The target was methyltransferase like 23.

Target sequence: MYVWPCAVVLAQYLWFHRRCLPGKAILEIGAGVSLPGIVAAKCGAEVILSDSSELPHCLEICRKSCQMNDLPQVRVVGLTWGHVSQDLLALPSQDIILASDVFFEPEDFEDILTTVYFLMQKNPKAQLWSTYQVRRLTLCL

Starting nanobody (VHH), numbered sequentially along the chain: QVQLQESGGGLVQAGGSLRLSCAASGSTFRRAIAGWYRQAPGKQREFVAISTRKSSGAAGSVKGRFTISRDNAKNTVYLQMNSLEPEDTAVYYCNVLSLLGNYWGQGTQVTVSA

Structure prediction before any mutation:
């Protein structure tokens, strides 16, 4: 298993702001190893982890990471970016959306933003907390 | 500026069908999220259906009866409403969300009589 540097930075940011996290509804998209989401849950947030529904190995990694960290209550959901699924439509409102280094491949940007925009329609006060590894100056769509 | 105009509402008997249209001007639907919401008197506006670039879906209460579709060439999104029930009576609003902004139509009334 490999933990990306952006995930570590986002986890540190969550820890620094940990006093505002208890009771927050937080969704991590593209969770992978799920370090940011796990830190948020340890700080008292109500966390849902997500990764592509077409990558069952990634979803299983999320589940195992939760088990290893004594967080069996954390829900793991398959959410493919840009796709409208019943799981997406049924999600409760989220206060914070976590996105660690998901803006890597330009062809994914529209799909990521589509999913984020839909979630933010459910809660207009929702915030996106995202880390991005700068490789070249890239304009987001 | 994107301007949205809904049409196709009206009075229909229970079990009937209507097709709502929402035409956009000033921008293209191609990369936008388009959707339908509704608001009955005394209730909060609620989600009905959504269409993205790759996918579409509808709220559980209308799943199987309502279908969203779009025609990008005409910059128009549609809501086909079948097996209408009196509980579907509401003002229906078109919504378009893009990087340029979040736009709402003025609404079209749908009334379903018993």
């Amino acid at each position: 298993m490999y933990v990306w540097p952006c995930a570590v930075v986002l986890a540190q940011y969550l820890w620094f702001h940990r006093r505002c996290l208890p009771g927050k509804a937080i969704l991590e998209i593209g969770a992978g190893v799920s370090l940011p989401g796990i830190v948020a849950a340890k700080c008292g947030a109500e966390v849902i982890l997500s990764d592509s529904s077409e990558l069952p190995h990634c979803l299983e990694i999320c589940r195992k990471s939760c088990q290893m960290n004594d967080l069996p209550q954390v829900r793991v959901v398959g959410l493919t970016w840009g796709h409208v699924s019943q799981d997406l439509l049924a999600l409760p409102s989220q206060d914070i959306i976590l996105a660690s280094d998901v803006f890597f491949e330009p062809e994914d940007f529209e799909d990521i933003l589509t999913t984020v925009y839909f979630l933010m329609q459910k809660n207009p006060k929702a915030q996106l907390w995202s880390t991005y590894q700068v490789r070249r100056l890239t304009l987001c769509l | 500026q994107v301007q949205l105009q809904e049409s196709g509402g009206g009075l229909v008997q229970a079990g009937g069908s209507l097709r709502l249209s929402c035409a956009a001007s000033g921008s293209t639907f191609r990369r936008a999220i388009a959707g339908w919401y509704r608001q009955a008197p005394g209730k909060q506006r609620e989600f009905v259906a959504i269409s993205t670039r790759k996918s579409s879906g509808a709220a559980g209460s209308v799943k199987g009866r309502f279908t969203i579709s779009r025609d990008n060439a005409k910059n128009t999104v549609y809501l086909q409403m079948n097996s209408l029930e009196p509980e579907d009576t509401a003002v229906y609003y078109c919504n378009v969300l893009s990087l340029l902004g979040n736009y709402w139509g003025q609404g079209t009334q749908v009334t379903v009589s018993a």

All structures, and all judgments of whether a change strengthened, weakened or preserved binding, were computed rather than measured.

The first variant, R30S/A34M in the binder's CDR1, was superior to the starting design by the score. Neither position made steady contact with the target before or after. The nearby binder Arg31 stopped packing against target Glu110 but kept the salt bridge, so the contacts did not explain the gain. This variant became the reference, the best design so far and the base for further replacements.

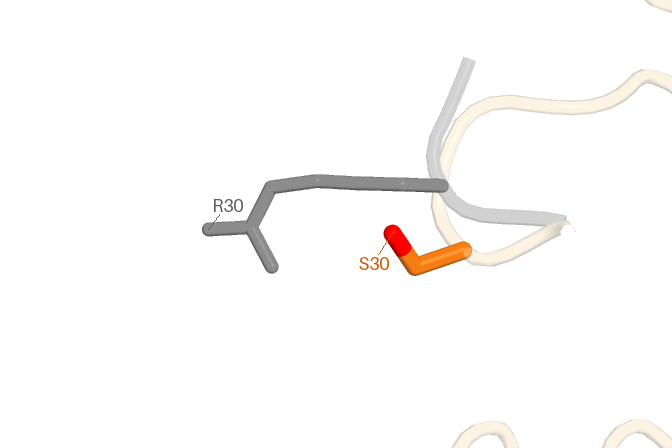
R30S, with no target residue near enough to draw; close-ups show the old side chain in gray, the new one in orange and target residues in blue. Only one of the repeated predictions is pictured each time, with dashes for its possible hydrogen bonds; the text goes by what most predictions agree on, which may be fewer bonds.

S55T/G57P, in CDR2, was predicted to impair binding severely. Binder Ser55 had rested against target His83 and Val84 and hydrogen-bonded to the Val84 backbone, while Gly57 had grazed target Val84 and Leu89. The variant could not be placed reliably. Threonine's branch may have crowded the site, or proline may have restricted the loop's backbone.

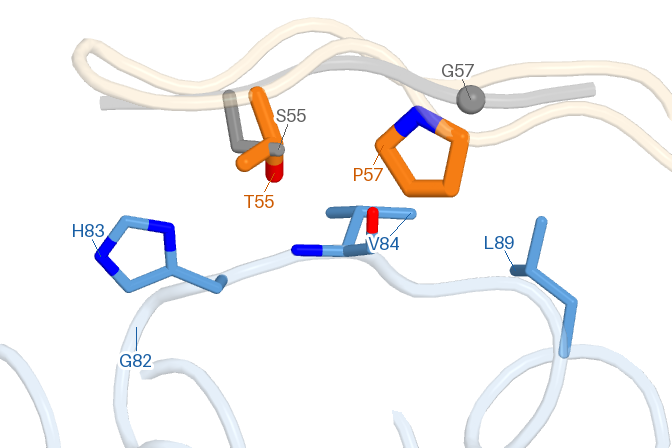
S55T/G57P laid onto the reference pose, beside target Gly82, His83, Val84 and Leu89.

R31Y/S55T/N95D was far inferior by the score, and no dependable complex emerged. Besides altering Ser55, it removed the positive charge that binder Arg31 had paired with target Glu110, and put an acid where CDR3 Asn95 had hydrogen-bonded to target Gln121. Any of these could have been responsible.

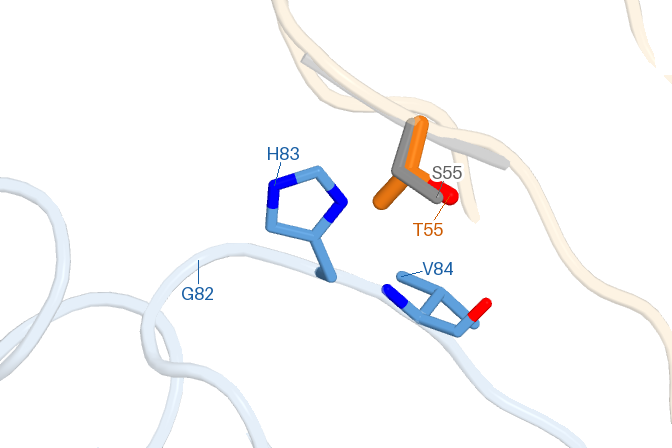
S55T superimposed on the reference pose, with target Gly82, His83 and Val84.

G57Y/L97I was predicted to be highly damaging. In the reference, binder Gly57 lay at the fringe of target Val84 and Leu89, and Leu97 in CDR3 leaned on target Tyr117. The variant's placement was uncertain, leaving both the new ring and isoleucine's branching near the backbone as possible causes.

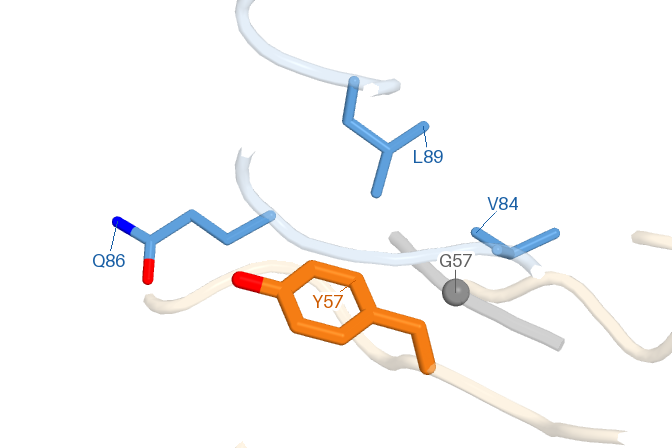
G57Y near target Val84, Gln86 and Leu89.

I33L/S55T was predicted to diminish binding. It reshaped the CDR1 side chain that had lain against target Thr114 and again added a methyl group beside target His83 and Val84. There was no trustworthy model of the new contacts. Every variant carrying Thr55 had lost ground, which cast suspicion on it without isolating it.

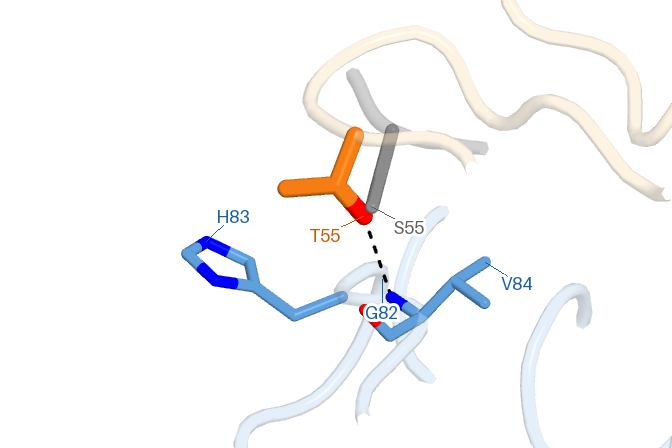
S55T next to target Gly82, His83 and Val84.

S55Q/G57Y was inferior to the reference by the score. Binder Gln55 kept serine's contacts and added a hydrogen bond to target His83. Binder Tyr57 settled against target Val84 and Leu89 and hydrogen-bonded to the side chain and backbone of Gln86, while binder Arg31 regained its packing with target Glu110. However, binder Thr52 lost its hydrogen bond to the target Gly82 backbone, and framework Lys63 left target Gln86. The larger side chains may have made their contacts at the cost of shifting CDR2.

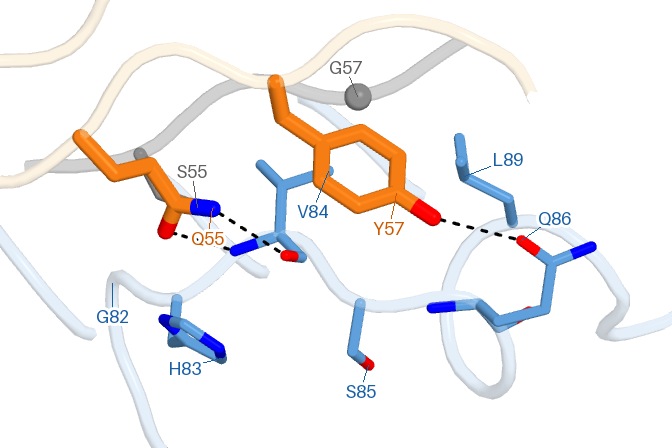
S55Q/G57Y along target Gly82 to Gln86, with Leu89.

S56E was predicted to be tolerated, and the reference stayed as it was. Serine and glutamate alike only brushed target Val84, suggesting that this CDR2 position was exposed enough to accept a charge without profiting from it.

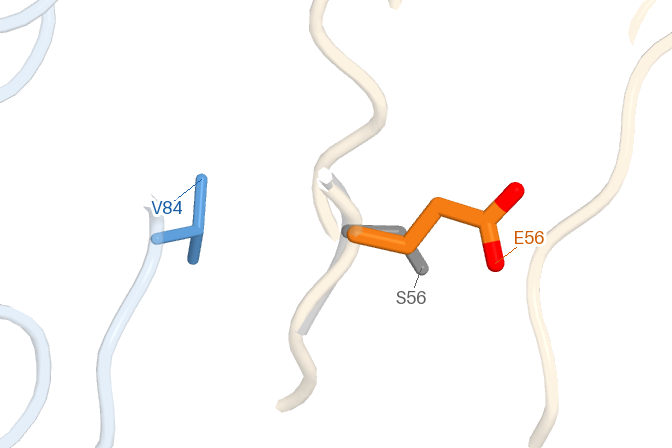
S56E beside target Val84.

S55R/L97M was predicted to impair binding. A long, charged side chain replaced the small serine at target His83 and Val84, and flexible methionine replaced the leucine at target Tyr117. Arginine was the more drastic change chemically, but the complex was too uncertain to show which mattered.

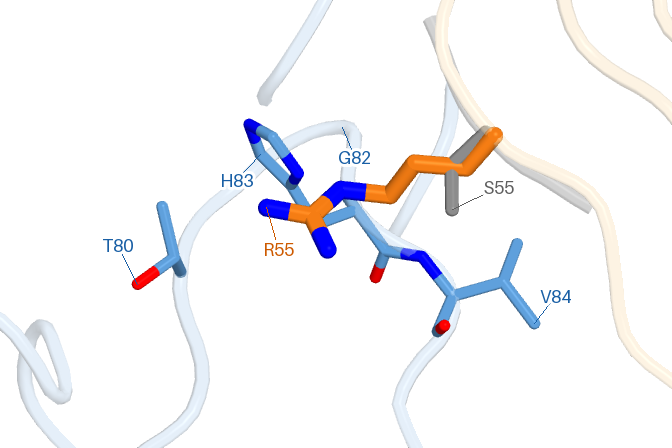
S55R laid onto the reference pose, among target Thr80, Gly82, His83 and Val84.

T52H/K54Y/N102M was predicted to diminish binding sharply. Binder Thr52 had hydrogen-bonded to the target Gly82 backbone and touched Thr114, binder Lys54 had formed a salt bridge with target Asp111, and binder Asn102 had hydrogen-bonded to target Tyr117. The variant found no convincing placement, plausibly because several polar interactions were disturbed at once.

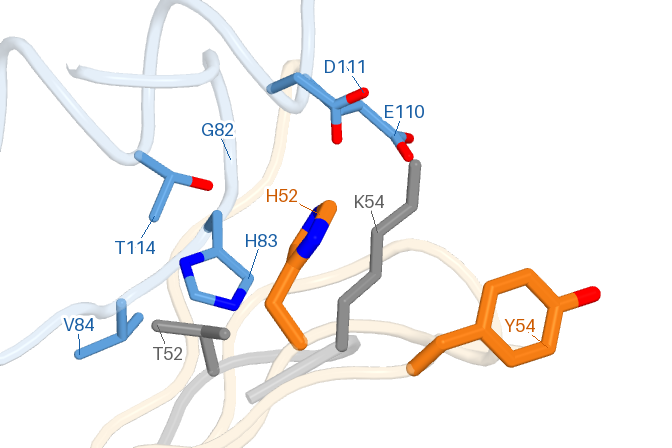
T52H/K54Y with target Gly82 to Val84, Glu110, Asp111 and Thr114.

A58M/N95Y/L97I came out far inferior by the score. Binder Ala58 had only skimmed target Gln86 and Leu89, whereas CDR3 Asn95 and Leu97 had engaged target Gln121 and Tyr117. The new contacts could not be established. Tyrosine may have been too large for asparagine's place, although Ile97 had also appeared in an earlier large loss.

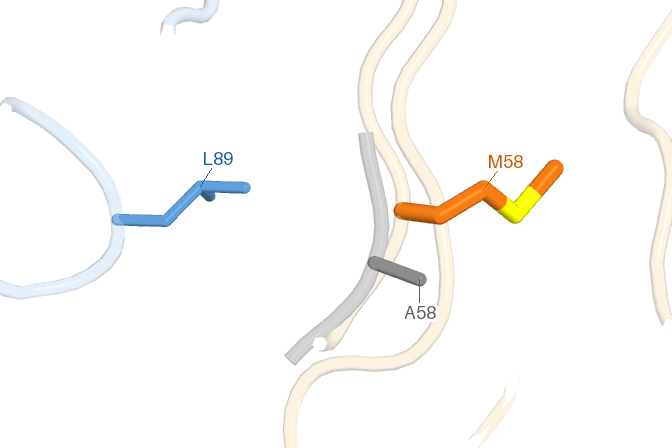
A58M near target Leu89.

S55V/A58F/N102Y was predicted to be severely damaging. It put a branched, nonpolar residue against target His83 and Val84, an aromatic ring near target Leu89, and another ring where binder Asn102 had bonded to target Tyr117. Without a reliable structure, their effects could not be separated.

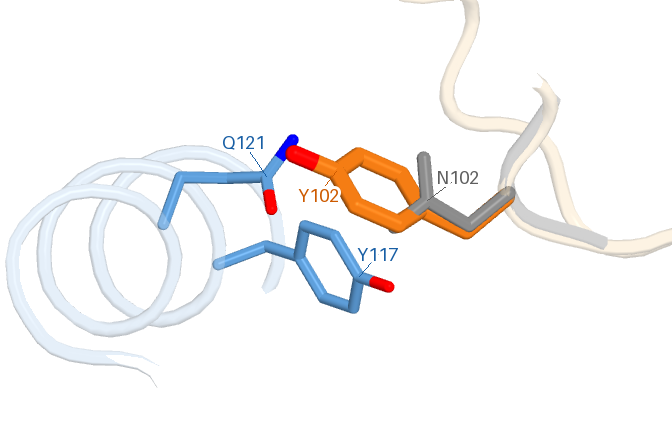
N102Y superimposed on the reference pose, with target Tyr117 and Gln121.

I50L/S56Y/A58W, all in CDR2, was inferior by the score. Binder Ile50 had fitted against the hydrophobic target residues Val84 and Phe118, while the other two positions had made only glancing contact. The binding mode became uncertain, perhaps through leucine's different shape or the bulk of the new rings.

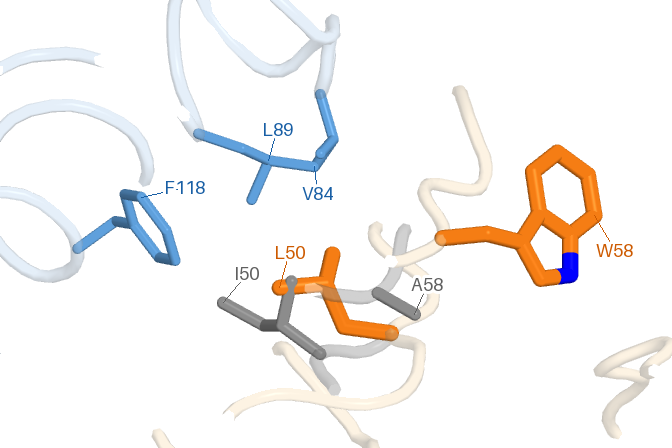
I50L/A58W beside target Val84, Leu89 and Phe118.

S56N/L97M/N102K was about level with the reference by the score and was not kept. Binder Asn56 stayed marginal to target Val84, Met97 preserved the packing against target Tyr117, and Lys102 lay against that same ring in place of asparagine's hydrogen bond. Elsewhere, binder Lys54 gained contact with target Gly82, and binder Ser55 lost its packing with target Val84. The tyrosine seemed to accept varied partners, which made Arg55 the likelier culprit in S55R/L97M.

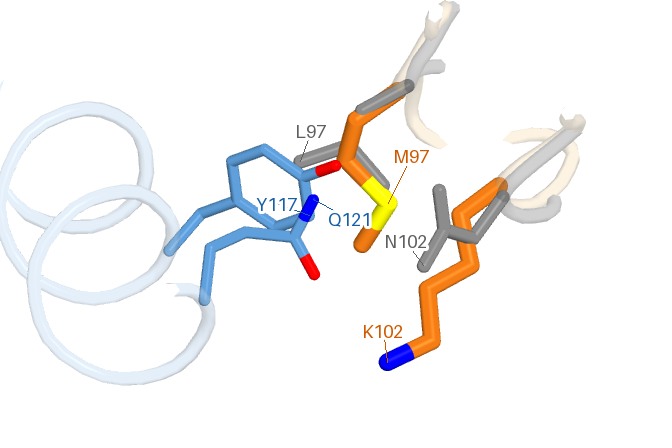
L97M/N102K with target Tyr117 and Gln121.

I33G, in CDR1, was predicted to boost binding greatly and became the reference. Isoleucine had pressed against target Thr114, which glycine scarcely reached. In exchange, binder Arg31 gained a hydrogen bond to the target Glu107 backbone and packing against Glu110. Binder Thr52 moved its packing from target Thr114 to Val84, binder Ser55 stopped packing against that valine, and binder Arg53 lost its salt bridge to target Glu110. Removing the side chain, or freeing the backbone, probably let CDR1 sit better against the target helix.

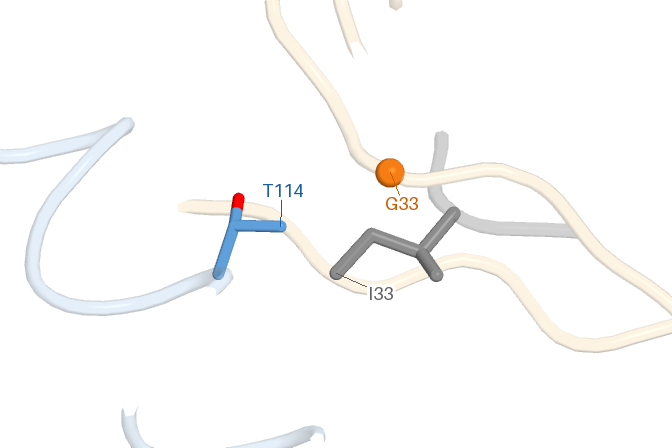
I33G opposite target Thr114.

Made on this new reference, T52H/S55Y/S98D was predicted to impair binding heavily. Binder Thr52 and Ser55 had hydrogen-bonded to the target backbone at Gly82 and Val84, and CDR3 Ser98 had lain just within reach of target Glu110 and Tyr117. No credible complex was obtained. The rings may have kept CDR2 away from the target backbone, and aspartate may have been repelled by the glutamate.

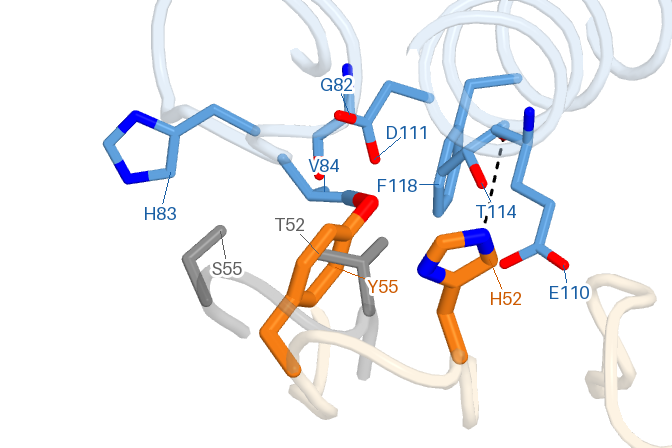
T52H/S55Y among target Gly82 to Val84, Glu110, Asp111, Thr114 and Phe118.

N102P was predicted to leave binding essentially unchanged and was not adopted. In this reference, binder Asn102 rested against target Tyr117 without a hydrogen bond, a role that proline also filled. Within CDR3, Leu97 gained contact with target Thr114 as Leu99 lost contact with target Leu113, apparently an even trade.

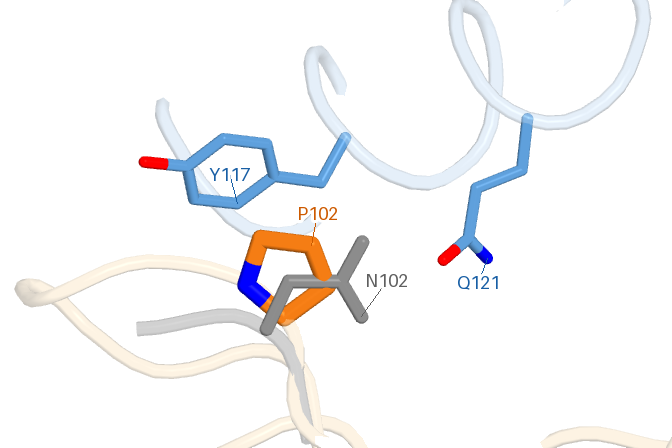
N102P beside target Tyr117 and Gln121.

T28D/A58Y/N102P was predicted to improve binding, and all three replacements were carried forward. Binder position 28 had no steady target contact as either residue, and Tyr58, like alanine, only grazed target Leu89. Binder Pro102 again lay against target Tyr117, with the same trade in CDR3, and binder Thr52 lost its packing with target Val84. Because proline alone had been neutral, the gain presumably involved Asp28, Tyr58 or the combination, but the contacts did not reveal how.

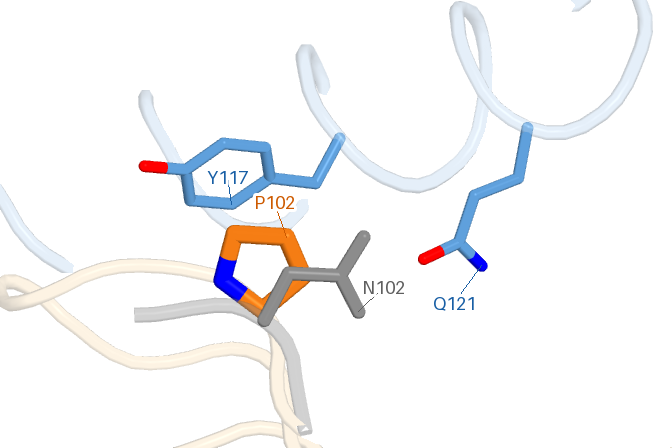
N102P in the triple variant, with target Tyr117 and Gln121.

R31V was predicted to be strongly damaging. Binder Arg31 had packed against target Glu110, formed a salt bridge with it and hydrogen-bonded to the target Glu107 backbone, whereas valine hardly reached Glu110. Binder Thr52 regained contact with target Thr114, but CDR3 Leu97 and Leu99 lost target Phe118 and Phe109, respectively. This single replacement suggested that arginine's length and charge both anchored CDR1 and helped keep CDR3 seated.

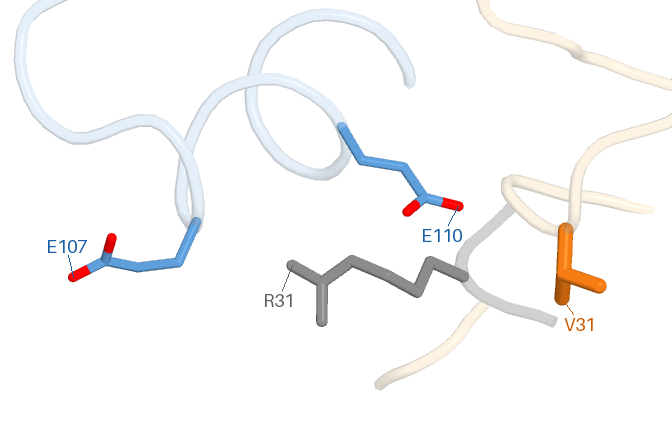
R31V facing target Glu107 and Glu110.

The best design overall therefore carried T28D/R30S/I33G/A34M/A58Y/N102P. It was far superior to the start by the score, and its interface was predicted with confidence.

Final sequence: QVQLQESGGGLVQAGGSLRLSCAASGSDFSRAGMGWYRQAPGKQREFVAISTRKSSGYAGSVKGRFTISRDNAKNTVYLQMNSLEPEDTAVYYCNVLSLLGPYWGQGTQVTVSA

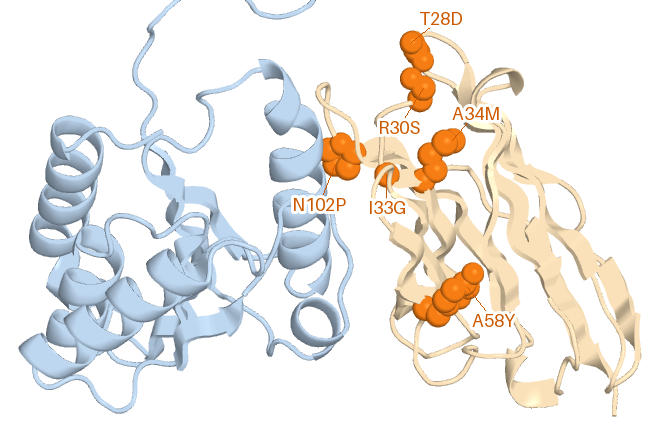
The whole final complex, with the target in pale blue, the binder in pale orange and side chains that differ from the start as orange spheres.

The predictions favored a binder that met the target's acidic helix with long, positive side chains: Arg31 at target Glu110 and the Glu107 backbone, and Arg53 and Lys54 at target Asp111. Along the target loop they favored small polar residues, with binder Thr52 and Ser55 bonding to the backbone of target Gly82 and Val84, while binder Lys54 reached the backbone of target Trp81. Hydrophobic side chains covered the nonpolar surface. Binder Phe47 and Ile50 met target Val84, Leu89 and Phe118, and binder Leu97, Leu99 and Pro102 spanned target Phe109, Thr114, Tyr117 and Phe118. Target Gln121 took hydrogen bonds from binder Tyr37 and Asn95 and lay against binder Trp104.

The clearest preferences, each isolated by a single replacement, were for arginine over valine at binder position 31 and glycine over isoleucine at 33. Positions 56 and 102 accepted some variety, and methionine was tolerated at 97 in one combination. The predictions disfavored every variant that enlarged binder Thr52, Ser55 or Gly57, replaced Asn95 or put isoleucine at 97, although these changes always came with others. Overall, they favored keeping the charged anchors and leaving the loops room to approach the target over adding bulk to make more contacts.